The target is a bacterial DUF3006 domain-containing protein.

Target sequence, possibly a single domain: MKKLPRIEVGYHAFARGAEEEFGAVRDVRPADKEIIVDVEDFGDVPVPLDAVEAVVEQKVIIDVSQLDEDVRQAIANAHRDEDYP

Starting nanobody, numbered sequentially along the chain: QVQLVESGGGLVQAGGSLRLSCAASGFTSNIYVMYWYRQAPGKEREWVAAIYRRSGSTRYADSVKGRFTISRDNAKNTVYLQMNSLKPEDTAVYYCNVYEIFYGGPGIRYWGQGTQVTVSA

This is the structural model for those sequences.
């Protein structure tokens, strides 16, 4: 059983091993065992707490393999423009 | 118009089975995930199960794992909850919930009217 630190609105969302965030926590729904993550250029997506691997330094680390294919594609696309600051 | 219509509730003895259905219609965008929730008298509504539209992946609350199965018929936009080995503590109104994604903005949740499940000892 995994215990996580408290997640708060505004925490940045990262895929496991990623150097840049793909979004941020928009809402925390503990009674529903999920968070809502604003995925860049996609929209607000419910992410089950079971998919959150770690909470560190105002970041949530998410196992994106547990997310639906449309969300995984959006996360992959979110990093493309950030490579050209 | 968006509609969610639950059915299949009823009275059943402990150890019995029921199958709930939720027919979804009227959506104009992407349904991302469909859920079952339940609410017992005097308690907060709690999540029971989820099924993701594209992958068909499923998730369950610990209290129902191994006893309940969520499934869907994509052609009918219908989600089901097969409830086996029912216990009196499963007594609740069961609600269908759908999360619809809107690109660039907040998603929308829709709730059905609920269907009563009563499990007698």
């Amino acid at each position: 059983m995994k215990k996580l630190p408290r997640i708060e609105v505004g925490y940045h969302a990262f895929a496991r091993g990623a150097e840049e965030e793909f979004g941020a926590v928009r809402d925390v729904r503990p009674a529903d065992k999920e968070i809502i993550v604003d995925v860049e250029d996609f929209g607000d997506v419910p992410v089950p707490l079971d998919a959150v691997e770690a909470v560190v330094e105002q970041k949530v680390i998410i196992d994106v393999s547990q997310l639906d294919e449309d969300v995984r594609q959006a996360i992959a696309n979110a990093h493309r423009d950030e490579d050209y600051p | 118009q968006v509609q969610l219509v639950e059915s299949g509730g009823g009275l059943v003895q402990a150890g019995g089975s029921l199958r709930l259905s939720c027919a979804a219609s009227g959506f104009t965008s992407n349904i991302y995930v469909m859920y079952w929730y339940r609410q017992a008298p005097g308690k907060e509504r709690e999540w029971v199960a989820a099924i993701y539209r594209r992958s068909g992946s499923t998730r369950y609350a610990d209290s129902v794992k191994g006893r309940f199965t969520i499934s869907r018929d994509n052609a009918k936009n219908t989600v089901y909850l097969q409830m086996n080995s029912l216990k009196p503590e499963d007594t609740a109104v069961y609600y269908c919930n759908v999360y619809e994604i809107f690109y660039g903005g907040p998603g929308i949740r829709y709730w059905g009217q609920g269907t009563q499940v009563t499990v007698s000892a």

All structures and binding effects described here come from computation, not experiment.

## Variant 1: Y52F + R54K + G107D

In the nanobody's CDR2, Y52 rested against target D68 and R54 formed a salt bridge with target D70. G107, in CDR3, only grazed target D44.

Predicted affinity was much lower, and the starting design remained the current lead. The variant could not be placed reliably on the target. An aspartate near target D44 may have been repelled, but the three substitutions cannot be separated.

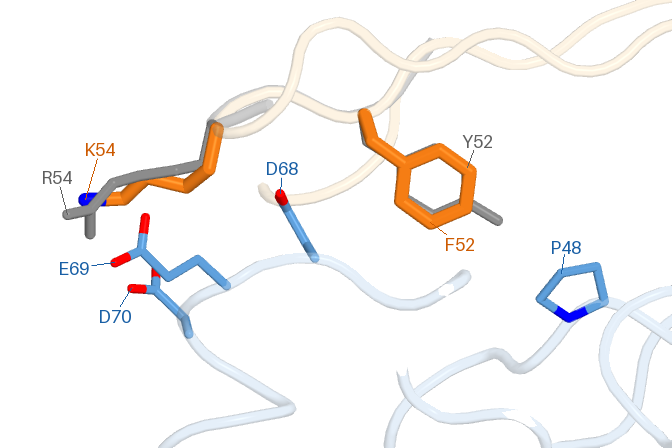
Y52F and R54K laid onto the earlier design's pose near target P48, D68 and D70, with old side chains gray, new ones orange and target residues blue. In every panel, a dashed line is a polar contact in that particular model; only those that persist from model to model count as bonds in the text.

## Variant 2: Y32V + S55Y + Y99N

Nanobody Y32, in CDR1, lay against target V45, P46, D68 and V71, while S55 hydrogen-bonded to target D68. In CDR3, Y99 contacted target D44 and P46 and hydrogen-bonded to the D44 backbone.

The modelled interaction became far weaker, with no dependable binding geometry. Removing two aromatic rings around target P46 may have cost too much buried surface, although the bulkier residue at 55 could also have contributed.

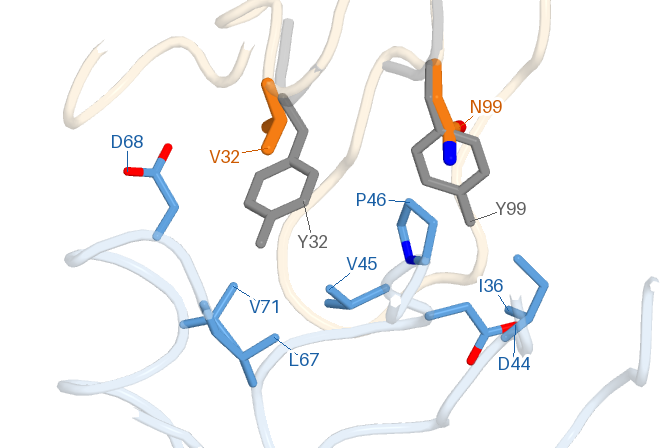
Y32V and Y99N laid onto the earlier design's pose, with target D44, V45, P46, D68 and V71.

## Variant 3: R109G

R109, in CDR3, formed a salt bridge with target E34 and leaned against target R29, despite their shared positive charge.

This single substitution lowered predicted affinity sharply and left the pose uncertain. The salt bridge and the long side chain's packing probably outweighed any repulsion from R29. Glycine may also have loosened the loop.

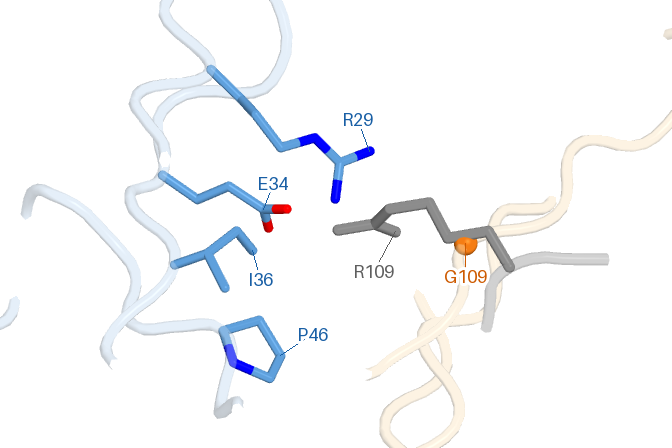
R109G with target R29, E34, I36 and P46.

## Variant 4: Y32I + G104Y + R109S

Nanobody Y32 covered the target patch around V45 and V71, G104 made a backbone-to-backbone hydrogen bond with target F42, and R109 paired with target E34.

The modelled interaction was much weaker than the current lead's, and no credible complex emerged. Given variant 3, losing the arginine could have been enough, so little can be concluded about the other two substitutions.

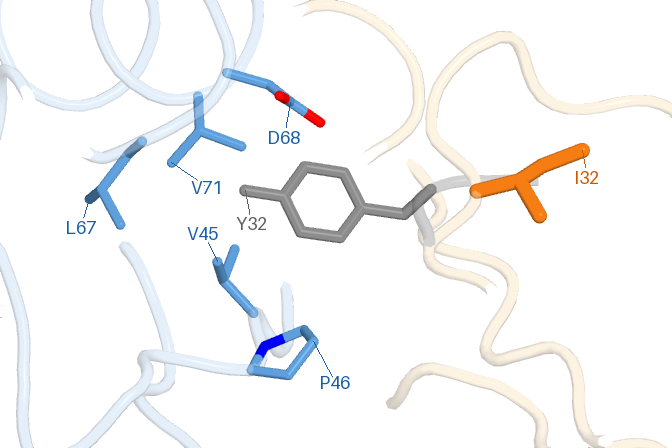
Y32I with target V45, P46, D68 and V71.

## Variant 5: Y32W

Here the nanobody tyrosine touching target V45, P46, D68 and V71 was exchanged for a larger aromatic residue.

Predicted affinity fell steeply, and the nanobody had no well-defined position on the target. Aromatic character alone was evidently insufficient. Tryptophan may have been too broad for the site, and it lacks tyrosine's hydroxyl.

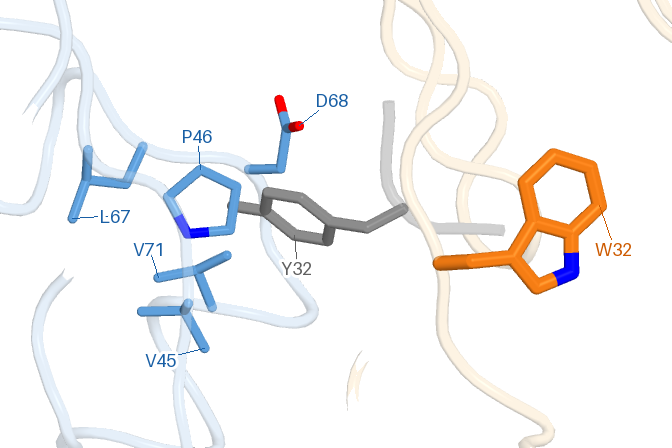
Y32W among target V45, P46, D68 and V71.

## Variant 6: R54K + R59I + Y99F

Nanobody R54 paired with target D70, and Y99 hydrogen-bonded to the backbone of target D44. R59, in CDR2, lay against target P48 and D50, with a salt bridge to D50 and a hydrogen bond to Q66.

The result was a far weaker modelled interaction, without a trustworthy pose. Isoleucine can make neither of R59's polar contacts, which is a plausible cause, though it was not tested alone.

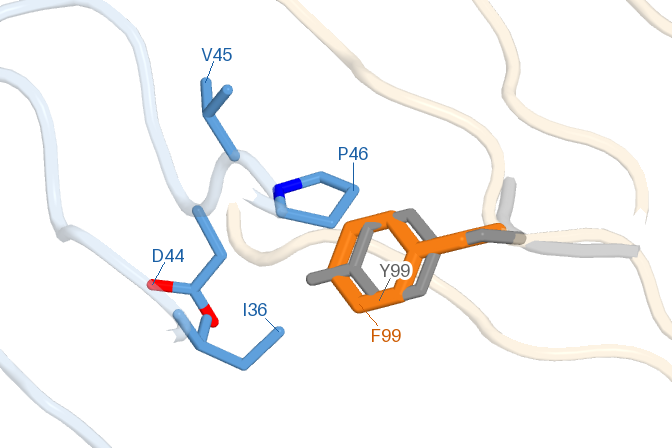
Y99F with target I36, D44, V45 and P46.

## Variant 7: Y35I

Y35, in the nanobody's CDR1, hydrogen-bonded to target E34.

Predicted affinity was lower than for the current lead. I35 made no consistent contact with the target. Elsewhere, nanobody G105 lost its backbone hydrogen bond to target D44, and R109 no longer leaned on target R29. A short, nonpolar side chain cannot bond to the glutamate, and its loss of reach seems to have unsettled CDR3 too.

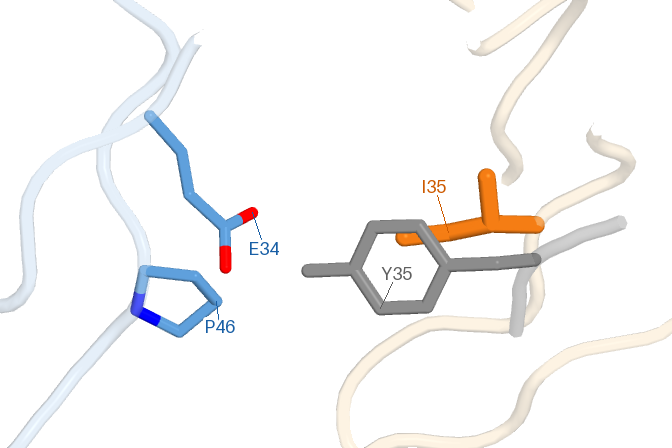
Y35I with target E34 and P46.

## Variant 8: P106Y

P106, in the nanobody's CDR3, made only slight contact with target D44.

With tyrosine there, the modelled interaction weakened greatly and the binding geometry became unreliable. So small a contact does not explain the loss. Proline restricts the backbone and may have held neighboring G104 and G105 in position to bond with the target, or the tyrosine may simply not have fitted.

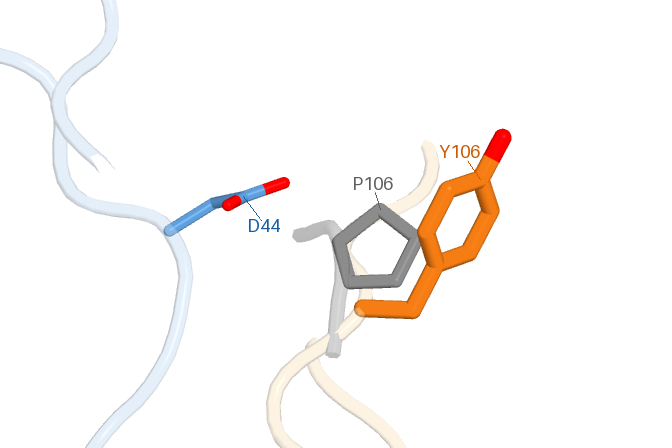
P106Y beside target D44.

## Variant 9: Y35R + R53S + R59S

Nanobody Y35 bonded to target E34, R53 brushed target D68, and R59 engaged target P48, D50 and Q66.

Predicted affinity dropped a long way, and no convincing pose was found. Arginine at 35 could in principle pair with E34, but any such benefit was not apparent. Two arginines were also removed from a loop facing acidic target residues, which may have been costly.

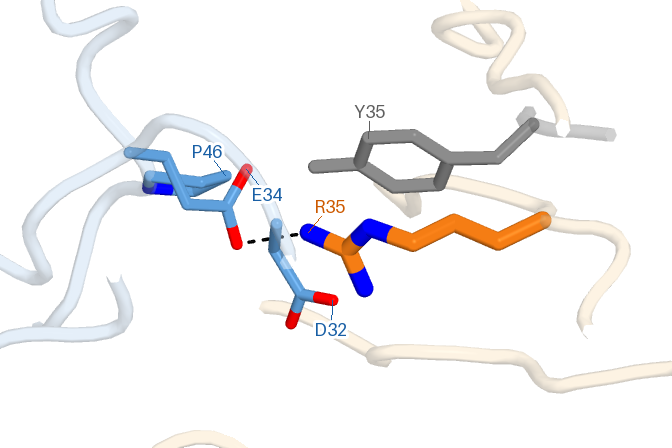
Y35R with target D32, E34 and P46.

## Variant 10: R59K

This substitution kept the positive charge of nanobody R59, which bridged to target D50, hydrogen-bonded to Q66 and lay against P48 and D50.

The modelled interaction got weaker. K59 retained the salt bridge and the hydrogen bond but lost the packing against both P48 and D50. Arginine's flat guanidinium group probably supplied a contact surface that lysine's small tip could not.

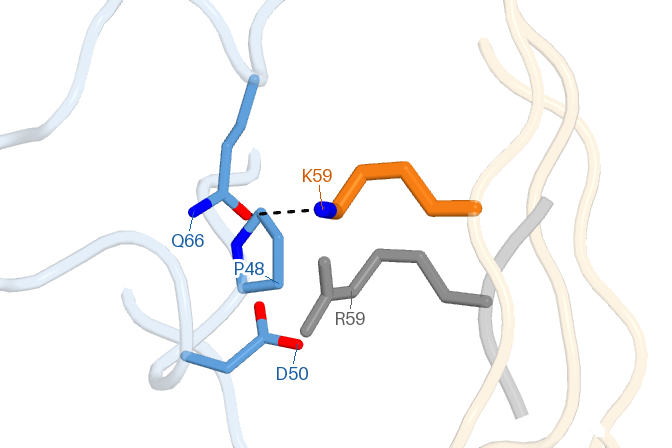
R59K with target P48, D50 and Q66.

## Variant 11: R54E + Y103D + G105R

Nanobody R54 paired with target D70. In CDR3, Y103 rested on target F42, and G105 hydrogen-bonded to target D44, backbone to backbone.

Predicted affinity was far below the current lead's, and the complex could not be modelled with confidence. Glutamate at 54 would face a like charge, aspartate is a poor partner for a phenyl ring, and arginine could crowd the backbone pairing. Any of these might have mattered.

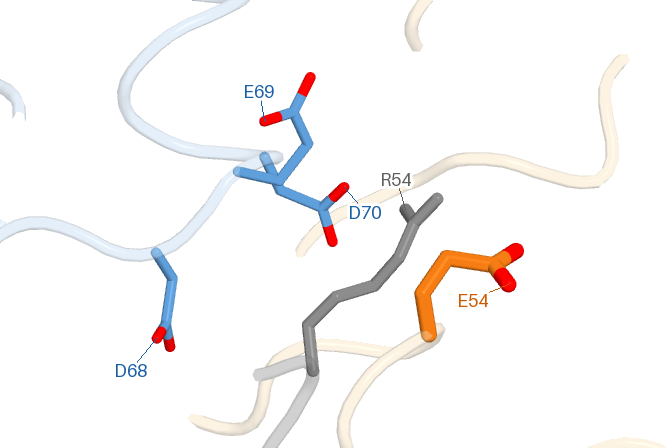
R54E near target D68, E69 and D70.

## Variant 12: Y35L

Leucine replaced the nanobody tyrosine that hydrogen-bonded to target E34.

The modelled interaction weakened severely, leaving no reliable pose. Like isoleucine, leucine offers the glutamate no polar partner, which probably contributed. The contacts do not show why it fared worse than its isomer.

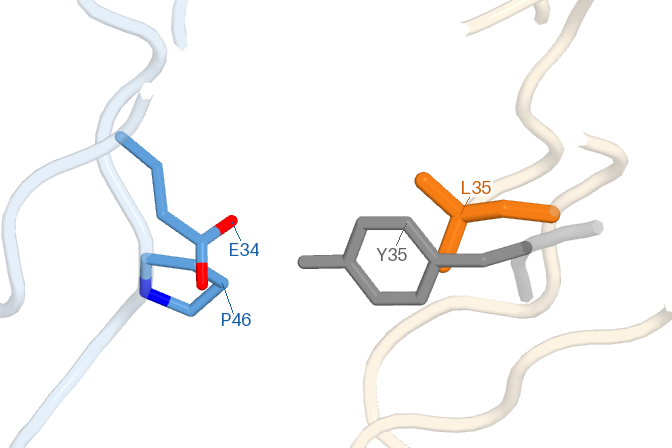
Y35L with target E34 and P46.

## Variant 13: Y32E + Y99F + G104V

Nanobody Y32 lay against target V45, P46, D68 and V71. Y99 and G104 hydrogen-bonded to the backbones of target D44 and F42, respectively.

Much lower predicted affinity followed, with the nanobody's placement uncertain. Glutamate at 32 would bring a negative charge to a partly hydrophobic patch beside target D68 and D70. That is a reasonable suspect, but the CDR3 substitutions were not assessed separately.

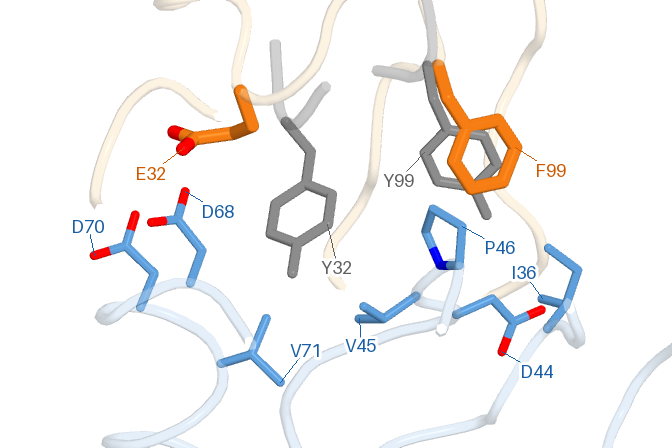
Y99F and Y32E laid onto the earlier design's pose, with target D44, P46, D68, D70 and V71.

## Variant 14: F102V

F102, in the nanobody's CDR3, sat at the edge of the interface, just skimming target F42 and G43.

Predicted affinity was higher, and this variant became the current lead. V102 skimmed the same two residues, so its own contacts do not explain the gain. Valine favors an extended backbone and may have helped the loop line up with the target strand. Neighboring Y103 now touched target D41 as well as F42.

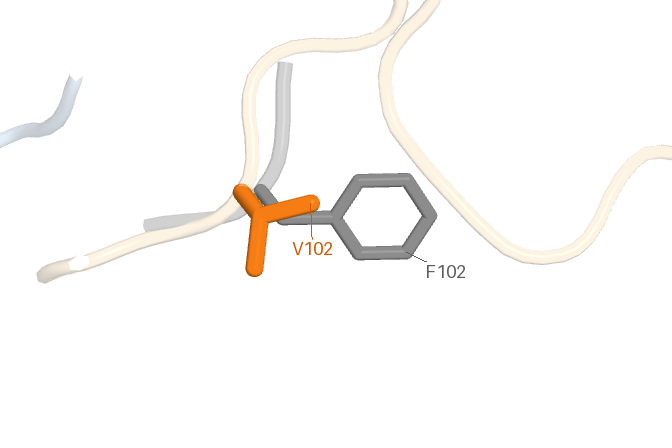
F102V, with no target residue close enough to be drawn.

## Variant 15: Y52F + Y99F + Y103G

Three tyrosines were replaced in the current lead, which now carried F102V. Y52 had contacted target D68, Y99 target D44 and P46, and Y103 target D41 and F42.

The modelled interaction became much weaker, and no pose was well supported. Glycine at 103 removed an entire ring from the contact with F42 and probably made the loop more flexible. The two lost hydroxyls could not be judged separately.

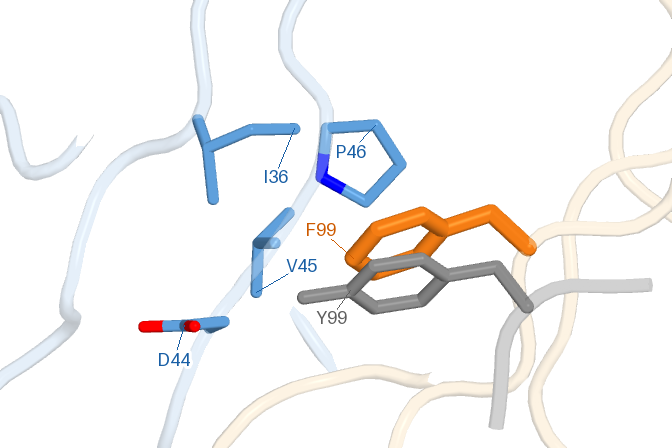
Y99F beside target I36, D44, V45 and P46.

## Variant 16: Y32H + Y52K + Y103P

Nanobody Y32 covered target V45, P46, D68 and V71, Y52 adjoined target D68, and Y103 lay over target D41 and F42.

Predicted affinity declined sharply. K52 hydrogen-bonded to the backbone of target Q66, but H32 only brushed its predecessor's partners and P103 scarcely reached F42. Nanobody G104 and G105 both lost their backbone bonds to the target. Proline may have distorted that stretch, and one new hydrogen bond apparently could not offset the combined losses.

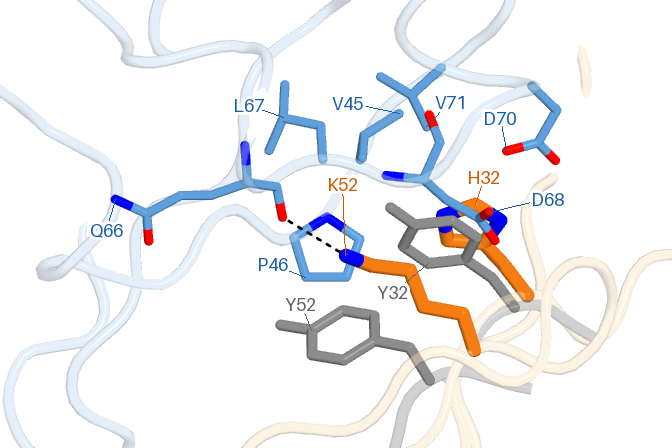
Y32H and Y52K with target V45, P46, Q66, D68 and V71.

## Variant 17: Y35V

Nanobody Y35, the hydrogen-bond partner of target E34, was changed to valine.

Compared with the current lead, the modelled interaction was far weaker. V35 had no lasting contact with the target. All three aliphatic residues tried here had now lowered predicted affinity, suggesting that the position needs tyrosine's reach, its hydroxyl or both.

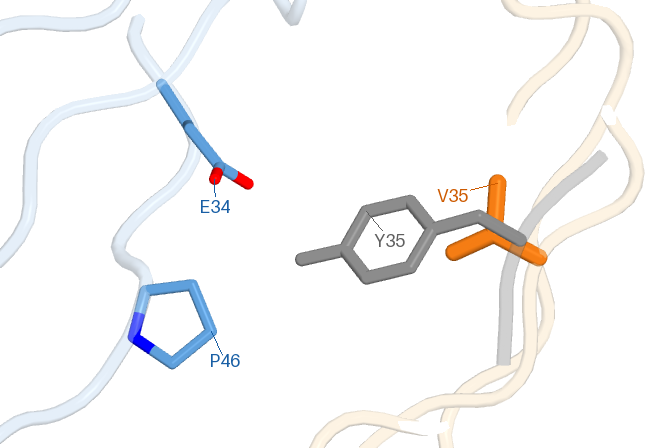
Y35V near target E34 and P46.

## Variant 18: Y99F + I101V + G104N

In CDR3, Y99 contacted target D44 and P46 and bonded to the D44 backbone. I101 touched target F42, and G104 paired with the F42 backbone.

The modelled interaction got stronger, making this variant the current lead, with F102V retained. F99 gave up the hydrogen bond but added contact with target I36, and V101 still touched F42. N104 kept the backbone pairing, settled against target D41 and added hydrogen bonds to the backbones of D41 and F42.

Elsewhere, nanobody V33 gained contact with target P46, Y52 shifted from target D68 to P48, and R54 came against D68. Nanobody S55 lost one hydrogen bond to D68 but kept its backbone bond.

Asparagine's extra bonds and phenylalanine's nonpolar contact are plausible reasons for the gain, though neither was isolated. Y99F had appeared in three much weaker predicted complexes, a reminder that a combined result cannot be assigned to each substitution.

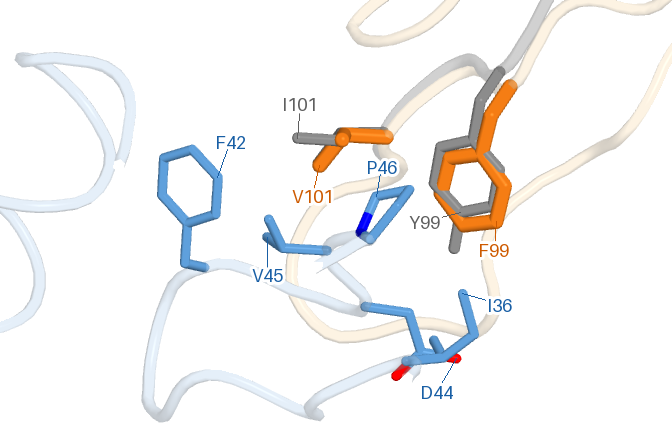
Y99F and I101V with target I36, F42, D44 and P46.

## Variant 19: Y32K + Y103E + G105R

In the current lead, Y32 lay against target F42, D70 and V71 and hydrogen-bonded to D70. Y103 covered target D41 and F42, and G105 paired with the backbone of target D44.

Predicted affinity was much lower. K32 formed a salt bridge with target D70, and nanobody S55 regained its hydrogen bond to D68. However, E103 and R105 only grazed F42 and D44, respectively, and N104 lost its contact with D41 and its bonding to the D41 and F42 backbones. The new charge pair probably could not repay the lost aromatic packing and backbone bonds.

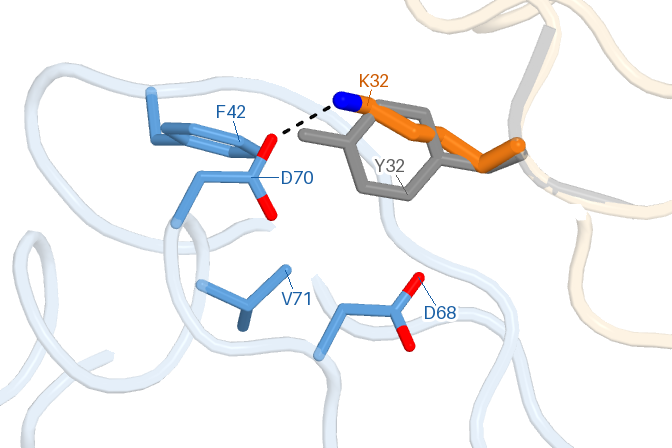
Y32K with target F42, D68, D70 and V71.

## The final design and what the predictions favor

The best design was variant 18, carrying Y99F + I101V + F102V + G104N. Its predicted affinity was far higher than the starting nanobody's, and its interface was modelled with confidence.

Final sequence: QVQLVESGGGLVQAGGSLRLSCAASGFTSNIYVMYWYRQAPGKEREWVAAIYRRSGSTRYADSVKGRFTISRDNAKNTVYLQMNSLKPEDTAVYYCNVFEVVYNGPGIRYWGQGTQVTVSA

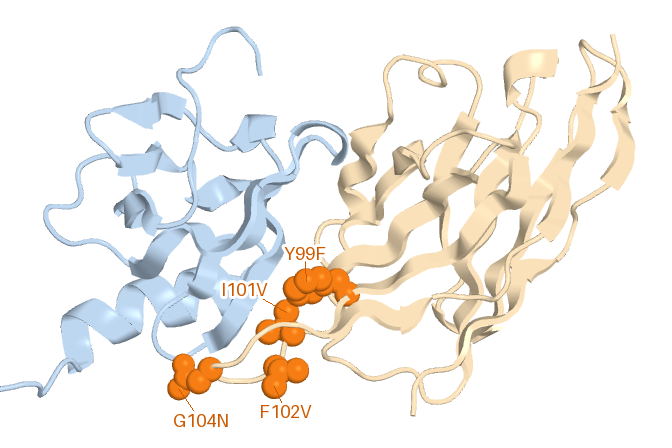
The whole final complex, with the target pale blue, the nanobody pale orange and the side chains that differ from the start as orange spheres.

The predictions favor a CDR3 that pairs with the target backbone from D41 to D44. In the final design, N104 and G105 supplied the hydrogen bonds, V101 and Y103 covered target F42, and F99 met target I36, D44 and P46. Valine was preferred to phenylalanine at nanobody position 102, and proline to tyrosine at 106.

Around this loop, the predictions favor tyrosine at nanobody position 32, against target F42, D70 and V71, and at 35, bonded to target E34. They also favor arginine at 109 for E34 and at 59 for target P48 and D50. Nanobody Y52, R54 and S55 added contacts with target E34, P48 and D68, while framework Y37, W47, Y60 and D62 engaged target R29, D32 and K33. None of those seven positions was tested alone.

The clearest things to avoid are tryptophan at nanobody position 32, aliphatic residues at 35, lysine at 59, tyrosine at 106 and glycine at 109. Combined variants also argue, less firmly, against removing the ring at 103, putting arginine at 105 or placing acidic side chains near target D44, D68 and D70.